# Mutating a nanobody against an XRE-family regulator

The target is an XRE-family DNA-binding transcriptional regulator from Terribacillus aidingensis, possibly a single domain of it.

Target sequence: MPFSYAPLWKHLIDVEETKSKMREDVGISSATLAKMGRNEYVAMEVLDKVCSHYQIPINQVIVWKEDE

Starting nanobody: QVQLVESGGGSVQAGGSLRLSCAASGSTSSIVMAGWFRQAPGKEREGVAALNTRTGSTYYANSVKGRFTVSLDNAKNTVYLQMNSLKPEDTALYYCAALVPLPGSGRERPLEFYWGQGTQVTVSA

Here is the predicted structure of the unmutated complex.
């Protein structure tokens, strides 16, 4: 997978929130959350909303991996 | 670094069409996602359409599905937004955005959003 959402999952641990709580607060669908769990691409709006909600830069949500 | 420049905005009557262009320059081969956001006065910025440059997958806001098409011309490093059947509700400042891995060592690279300056679209009733 060329993406990893591991930074976001670590952030949720740090702020003691569940993925389900994040989904509700940010306003993303359960289908979108499942895609993130599989390290799949999601709409750029989803990434923007997560950054805005937690006031974190995109590199604390998702990173690029050079794996093929 | 990546620079994004939008063009193609303007005024049209409802039912009309416009095609927005977003020309990318700089380290453009690194772009992994590109797309369009819009912001109307007094409203929050919202995503309109996006394209995964690796897979070709596209994403659309529900309000524009079937009317708007996002596409990429790799030879020109240009992302397009074809807007058909325009409505007054589509009136907004439209921004191009790109998601780019920054240069760095190792196999994990930070990602960054790059934004254009915006191009105005105005749809008259």
């Amino acid at each position: 997978m060329p993406f990893s959402y591991a930074p976001l999952w670590k952030h949720l641990i740090d702020v003691e929130e569940t993925k389900s709580k994040m989904r509700e607060d940010v306003g993303i669908s359960s289908a979108t959350l499942a895609k993130m769990g599989r390290n799949e691409y999601v709409a750029m709006e989803v990434l923007d909303k997560v950054c805005s909600h937690y006031q974190i830069p995109i590199n604390q949500v998702i990173v690029w991996k050079e794996d093929e | 670094q990546v620079q994004l420049v939008e063009s193609g905005g303007g005024s049209v009557q409802a039912g009309g069409s416009l095609r927005l262009s977003c020309a990318a320059s700089g380290s453009t081969s690194s772009i992994v996602m590109a797309g369009w956001f819009r912001q109307a006065p007094g409203k929050e910025r919202e995503g309109v359409a996006a394209l995964n440059t690796r897979t070709g997958s596209t994403y659309y806001a529900n309000s524009v599905k079937g009317r708007f098409t996002v596409s990429l011309d790799n030879a020109k490093n240009t992302v397009y937004l074809q807007m058909n059947s325009l409505k007054p509700e589509d009136t907004a400042l439209y921004y191009c955005a790109a998601l780019v891995p920054l240069p760095g060592s190792g196999r994990e690279r930070p990602l960054e959003f790059y934004w254009g300056q915006g191009t105005q679209v105005t749809v008259s009733a």

The site spans the target's helical M44, E45, L47, D48 and I58, and loop residues including F3, Y41 to A43, and I62 to E68. Numbering runs sequentially along each chain, without an antibody scheme.

All structures and binding effects here are inferred by computation, not observed. Each mutant is built from and compared with the incumbent, the best nanobody so far.

## N52F + R109F + E112S

Q: What does N52F + R109F + E112S do to the starting design?

A: Predicted binding is essentially unchanged, so the incumbent stays. In CDR2, F52 keeps contact with target Y41 and adds F3. In CDR3, F109 loses the salt bridge to target E66 but retains its backbone hydrogen bond with W64. Position 112 remains peripheral.

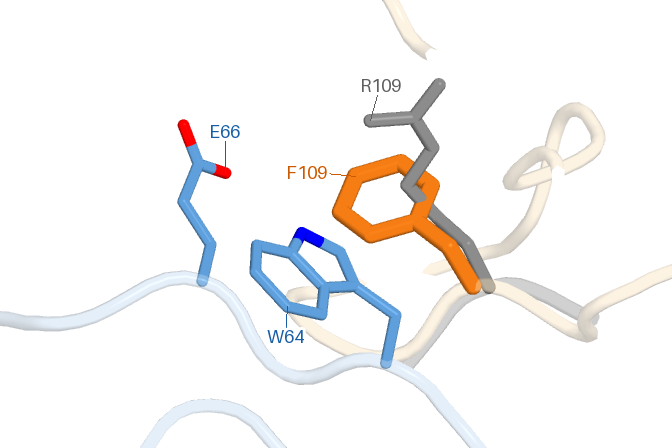
R109F near target W64 and E66, with the old side chain gray, the new one orange and target residues blue. These views use one predicted model apiece and draw its polar contacts as dashes; only those that persist from model to model count as bonds in the text.

## R107H + F113H

Q: How does the CDR3 pair R107H + F113H fare?

A: It is expected to hurt and is dropped. No reliable pose emerges. R107 had a backbone hydrogen bond with target E66, while F113 lay against target M44, L47, D48 and I58, a largely hydrophobic patch that may suit polar histidine poorly.

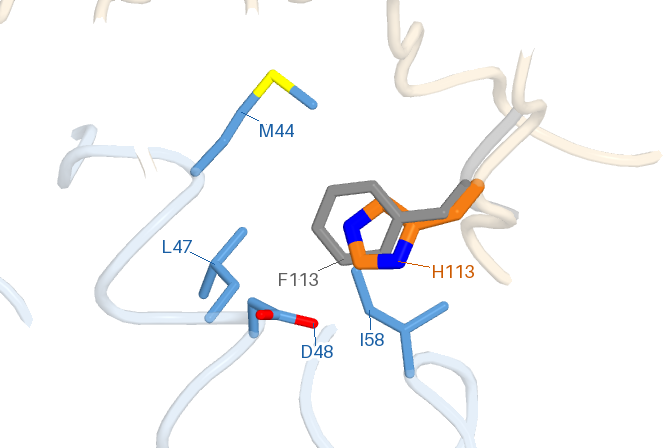
F113H with target M44, L47, D48 and I58.

## V32N + L99Y

Q: What follows from V32N + L99Y?

A: Predicted binding is greatly reduced, with no dependable pose, and the incumbent stands. CDR1's V32 touched target F3 and W64, and CDR3's L99 grazed target M44, L47 and I58. Asparagine may be too polar there, or tyrosine too bulky.

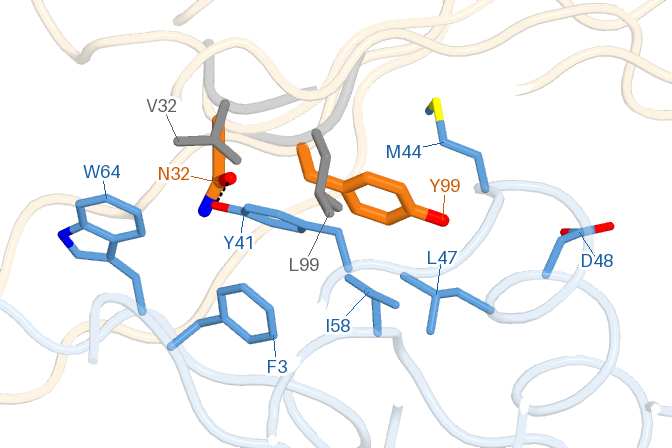
L99Y and V32N with target F3, M44, L47, I58 and W64.

## Y59F + L111V

Q: What is the effect of Y59F + L111V?

A: Predicted binding is greatly improved, making this the incumbent. CDR2's position 59 sheds its hydroxyl, keeping target A43 but losing V42. CDR3's smaller V111 keeps target I62, V63 and W64 but loses F3. These contacts do not explain the gain, and neither mutation can be credited alone.

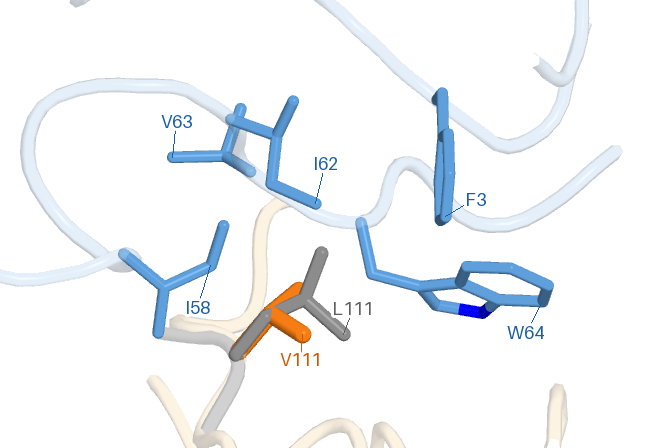
L111V with target F3, I62, V63 and W64.

## F59Y + L99M

Q: Where does F59Y + L99M land?

A: It comes out far behind in the prediction and is discarded. Y59 still meets target A43, and M99 extends from target M44 to F3 and L47, while binder F113 loses target D48. The restored hydroxyl may be unfavorable, or methionine may disturb neighboring packing.

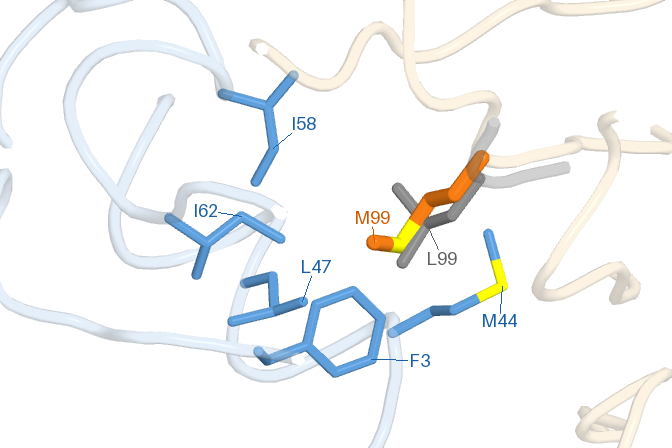
L99M with target F3, M44 and L47.

## G104T + R107K + F113L

Q: What happens with G104T + R107K + F113L in CDR3?

A: The mutant is predicted to be deleterious and is dropped. Position 104 makes no lasting contact either way. R107 hydrogen-bonded to target E66 and formed a salt bridge with E68; lysine keeps the charge but neither interaction. L113 retains only target I58, suggesting leucine underfills the patch.

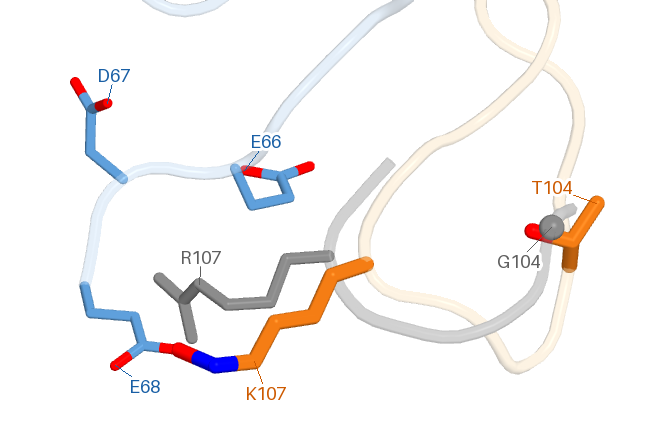
R107K and G104T with target E66, D67 and E68.

## V111L + F113Y

Q: How does V111L + F113Y compare?

A: It is expected to hurt greatly, so the incumbent remains. L111 touches the same target residues as valine. Y113 hydrogen-bonds to the target backbone at M44 and D48 but loses L47. Those bonds may not repay burying a hydroxyl, though leucine could also be responsible.

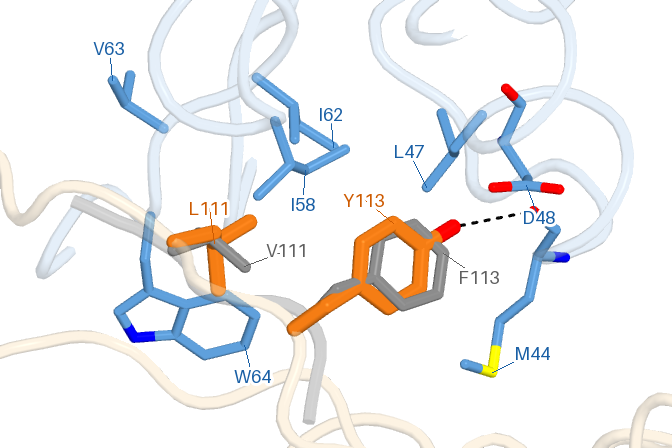
F113Y and V111L with target M44, L47, D48 and I62 to W64.

## F59W + R109L

Q: What comes of F59W + R109L?

A: It is predicted to be neutral and is not adopted. W59 keeps target A43 and adds E45. L109 gives up the salt bridge to target E66 but preserves the backbone bond with W64, again suggesting that this charge is dispensable.

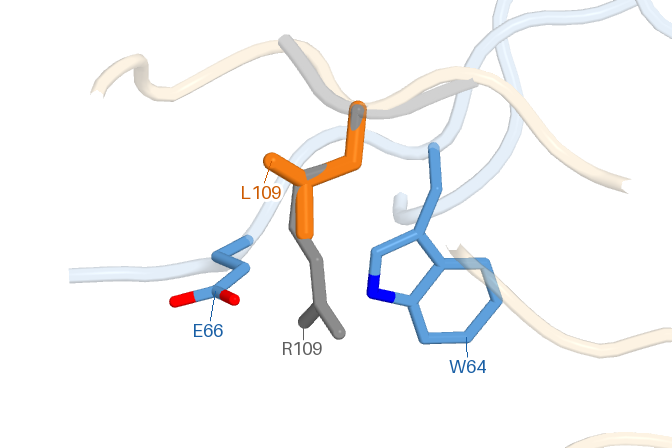
R109L with target W64 and E66.

## P101M + F113L

Q: What does P101M + F113L do?

A: Predicted binding is reduced, and the incumbent holds. CDR3's position 101 touches target W64 either way. L113 only brushes target M44 and I58, and binder A50 and L99 both lose M44. Leucine again seems a poor substitute for the ring, although losing proline's rigidity may contribute.

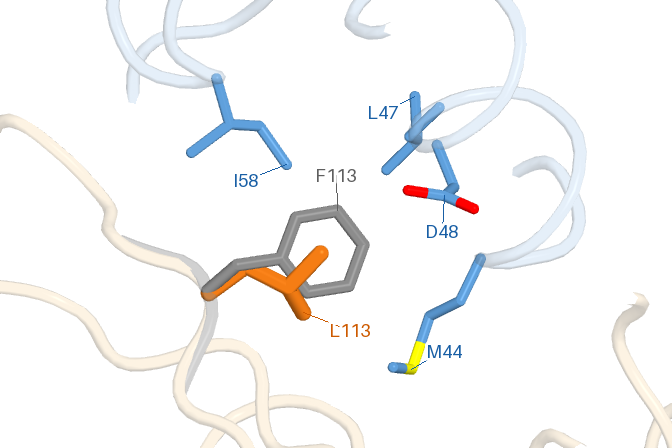
F113L with target M44, L47, D48 and I58.

## M33L + A34I + F59I

Q: How does M33L + A34I + F59I perform?

A: It comes out behind in the prediction and is set aside. In CDR1, L33 keeps target F3 and M44 and adds Y41, while position 34 stays marginal. I59 keeps target A43, but binder A50 loses target M44. The added branching may fit poorly; the contacts give no clear cause.

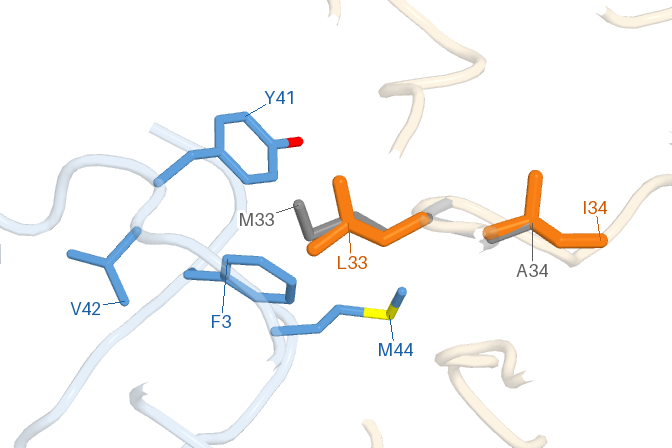
M33L and A34I with target F3, Y41, V42 and M44.

## R54W + R109N

Q: What results from R54W + R109N?

A: This pair is expected to hurt and is not kept. CDR2's W54 adds target P2 and Y41 to its W64 contact. N109 swaps the salt bridge with target E66 for a hydrogen bond and keeps its backbone bond, but no longer rests against W64. Since phenylalanine and leucine preserved that packing, its loss may matter.

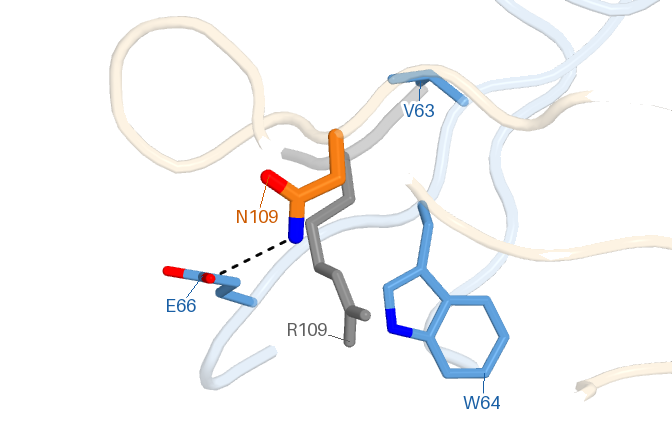
R109N with target V63, W64 and E66.

## A98L + L99Y

Q: What about A98L + L99Y in CDR3?

A: It is predicted to be strongly deleterious, yields no trustworthy pose and is dropped. A98 skimmed target M44 and L99 pressed against it. Both mutations add bulk, and both mutants containing Y99 lack a convincing pose, suggesting limited room.

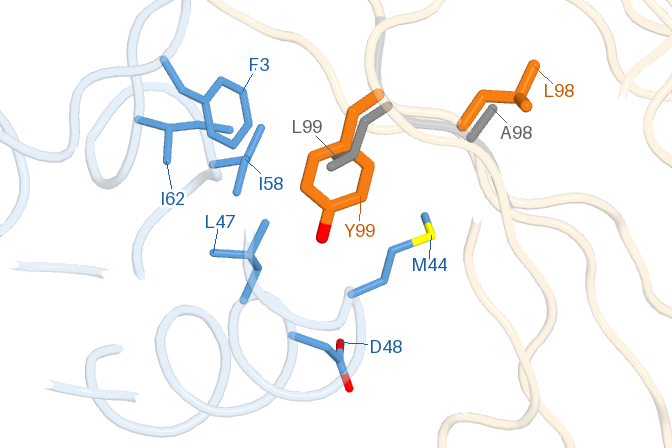
L99Y and A98L with target F3, M44, L47 and I58.

## V32T + A50N + R54H

Q: Where does V32T + A50N + R54H stand?

A: It comes out ahead in the prediction and becomes the incumbent. CDR2's N50 preserves alanine's contact with target M44 and adds a hydrogen bond to its backbone. T32 and H54 largely withdraw from target W64, and binder E46 now sits near the like-charged target E45. The new bond plausibly helps, but is never tested alone.

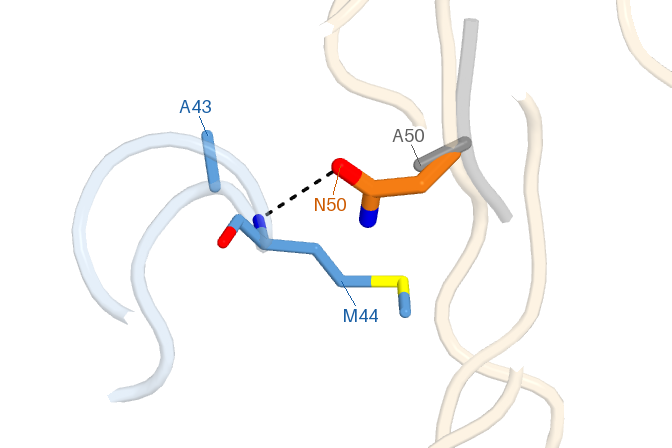
A50N with target A43 and M44.

## A97Y + A98T

Q: What does A97Y + A98T bring?

A: Predicted binding is sharply reduced, so the incumbent stays. Both CDR3 alanines lightly touched target M44. Y97 now leans on it, T98 makes no stable contact, and binder F113 loses target L47 and D48. The extra bulk may displace that phenylalanine.

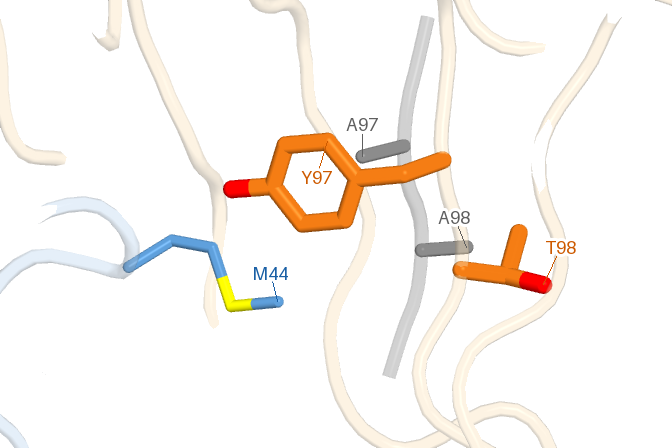
A97Y and A98T with target M44.

## G35F + N50K + P101M

Q: How does G35F + N50K + P101M fare?

A: It is expected to hurt severely and is discarded, with no credible pose. CDR1's G35 lay near target M44, N50 hydrogen-bonded to that residue's backbone, and P101 touched target W64. Phenylalanine and lysine may overcrowd the space around M44.

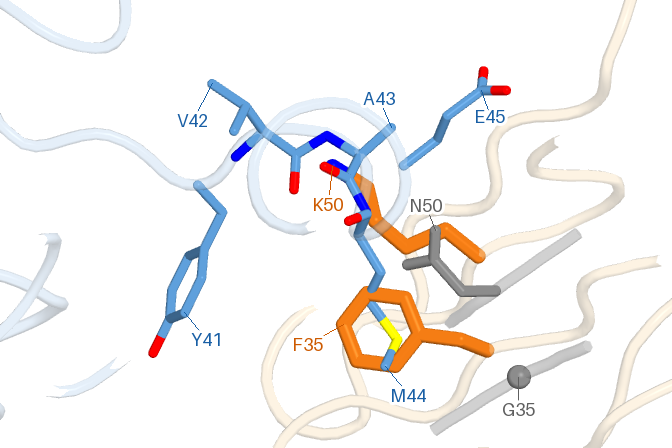
N50K and G35F laid onto the earlier design's pose, with target Y41 to E45.

## F59Y + R107K + V111L

Q: What is the effect of F59Y + R107K + V111L?

A: The mutant is predicted to be deleterious and is dropped. Y59 trades target V42 for a hydrogen bond to E45, and L111 regains target F3. K107 keeps only the backbone-to-backbone bond with target E66, and binder L99 loses target F3 and M44. The result fits a preference for F59 and V111, though lysine confounds it.

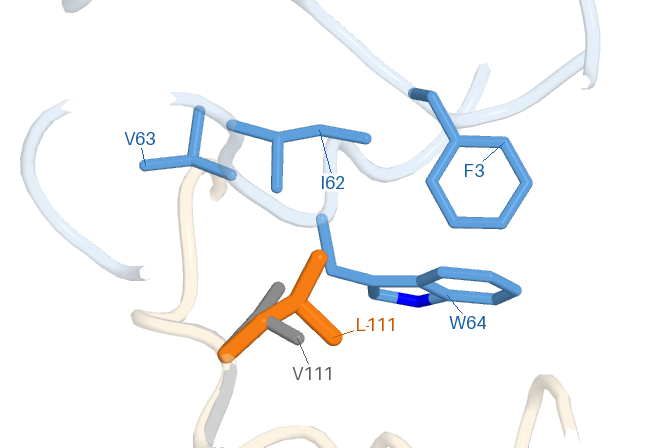
V111L with target F3, I62, V63 and W64.

## T32I + A97N + R107N

Q: What follows from T32I + A97N + R107N?

A: Predicted binding is reduced, and the incumbent remains. I32 sits more firmly against target F3 and W64. N97 contacts target M44, while binder L99 loses it. N107 keeps the backbone bond with target E66 but lacks arginine's additional hydrogen bond, perhaps because it is too short.

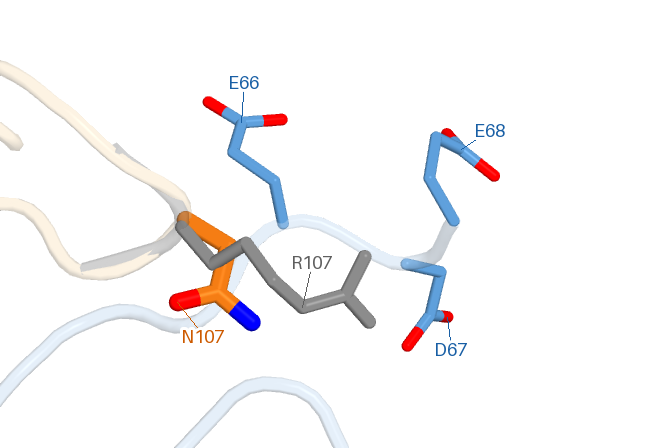
R107N with target E66, D67 and E68.

## What this target wants

The best design carries V32T + A50N + R54H + Y59F + L111V. It comes out far ahead of the start in the prediction, with a moderately confident interface.

Final nanobody: QVQLVESGGGSVQAGGSLRLSCAASGSTSSITMAGWFRQAPGKEREGVANLNTHTGSTFYANSVKGRFTVSLDNAKNTVYLQMNSLKPEDTALYYCAALVPLPGSGRERPVEFYWGQGTQVTVSA

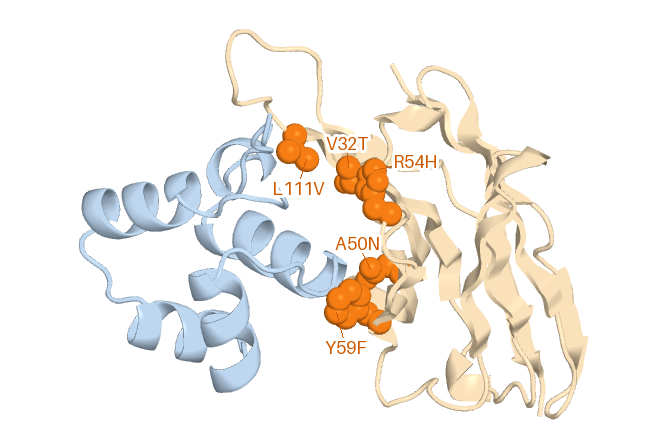
The final complex, with the target pale blue, the binder pale orange and side chains differing from the start as orange spheres.

Because mutations always came in groups, individual preferences are inferences. Around target M44, the predictions favor close hydrophobic packing from binder M33, F37, L99 and especially F113, plus a small hydrogen-bonding residue, N50. They favor a hydroxyl-free aromatic at binder position 59 against target A43, and compact V111 against target I62 to W64.

Along the target's tail, they favor backbone pairing through binder positions 107 and 109. Arginine appears preferable at 107, whereas 109 seems to tolerate hydrophobic side chains that still cover target W64. Framework R45 supplies a salt bridge to target D48, though it was never varied.

The predictions argue against added bulk at binder positions 35 and 97 to 99, replacing F113 with histidine, leucine or tyrosine, and assuming that extra contacts mean a better design.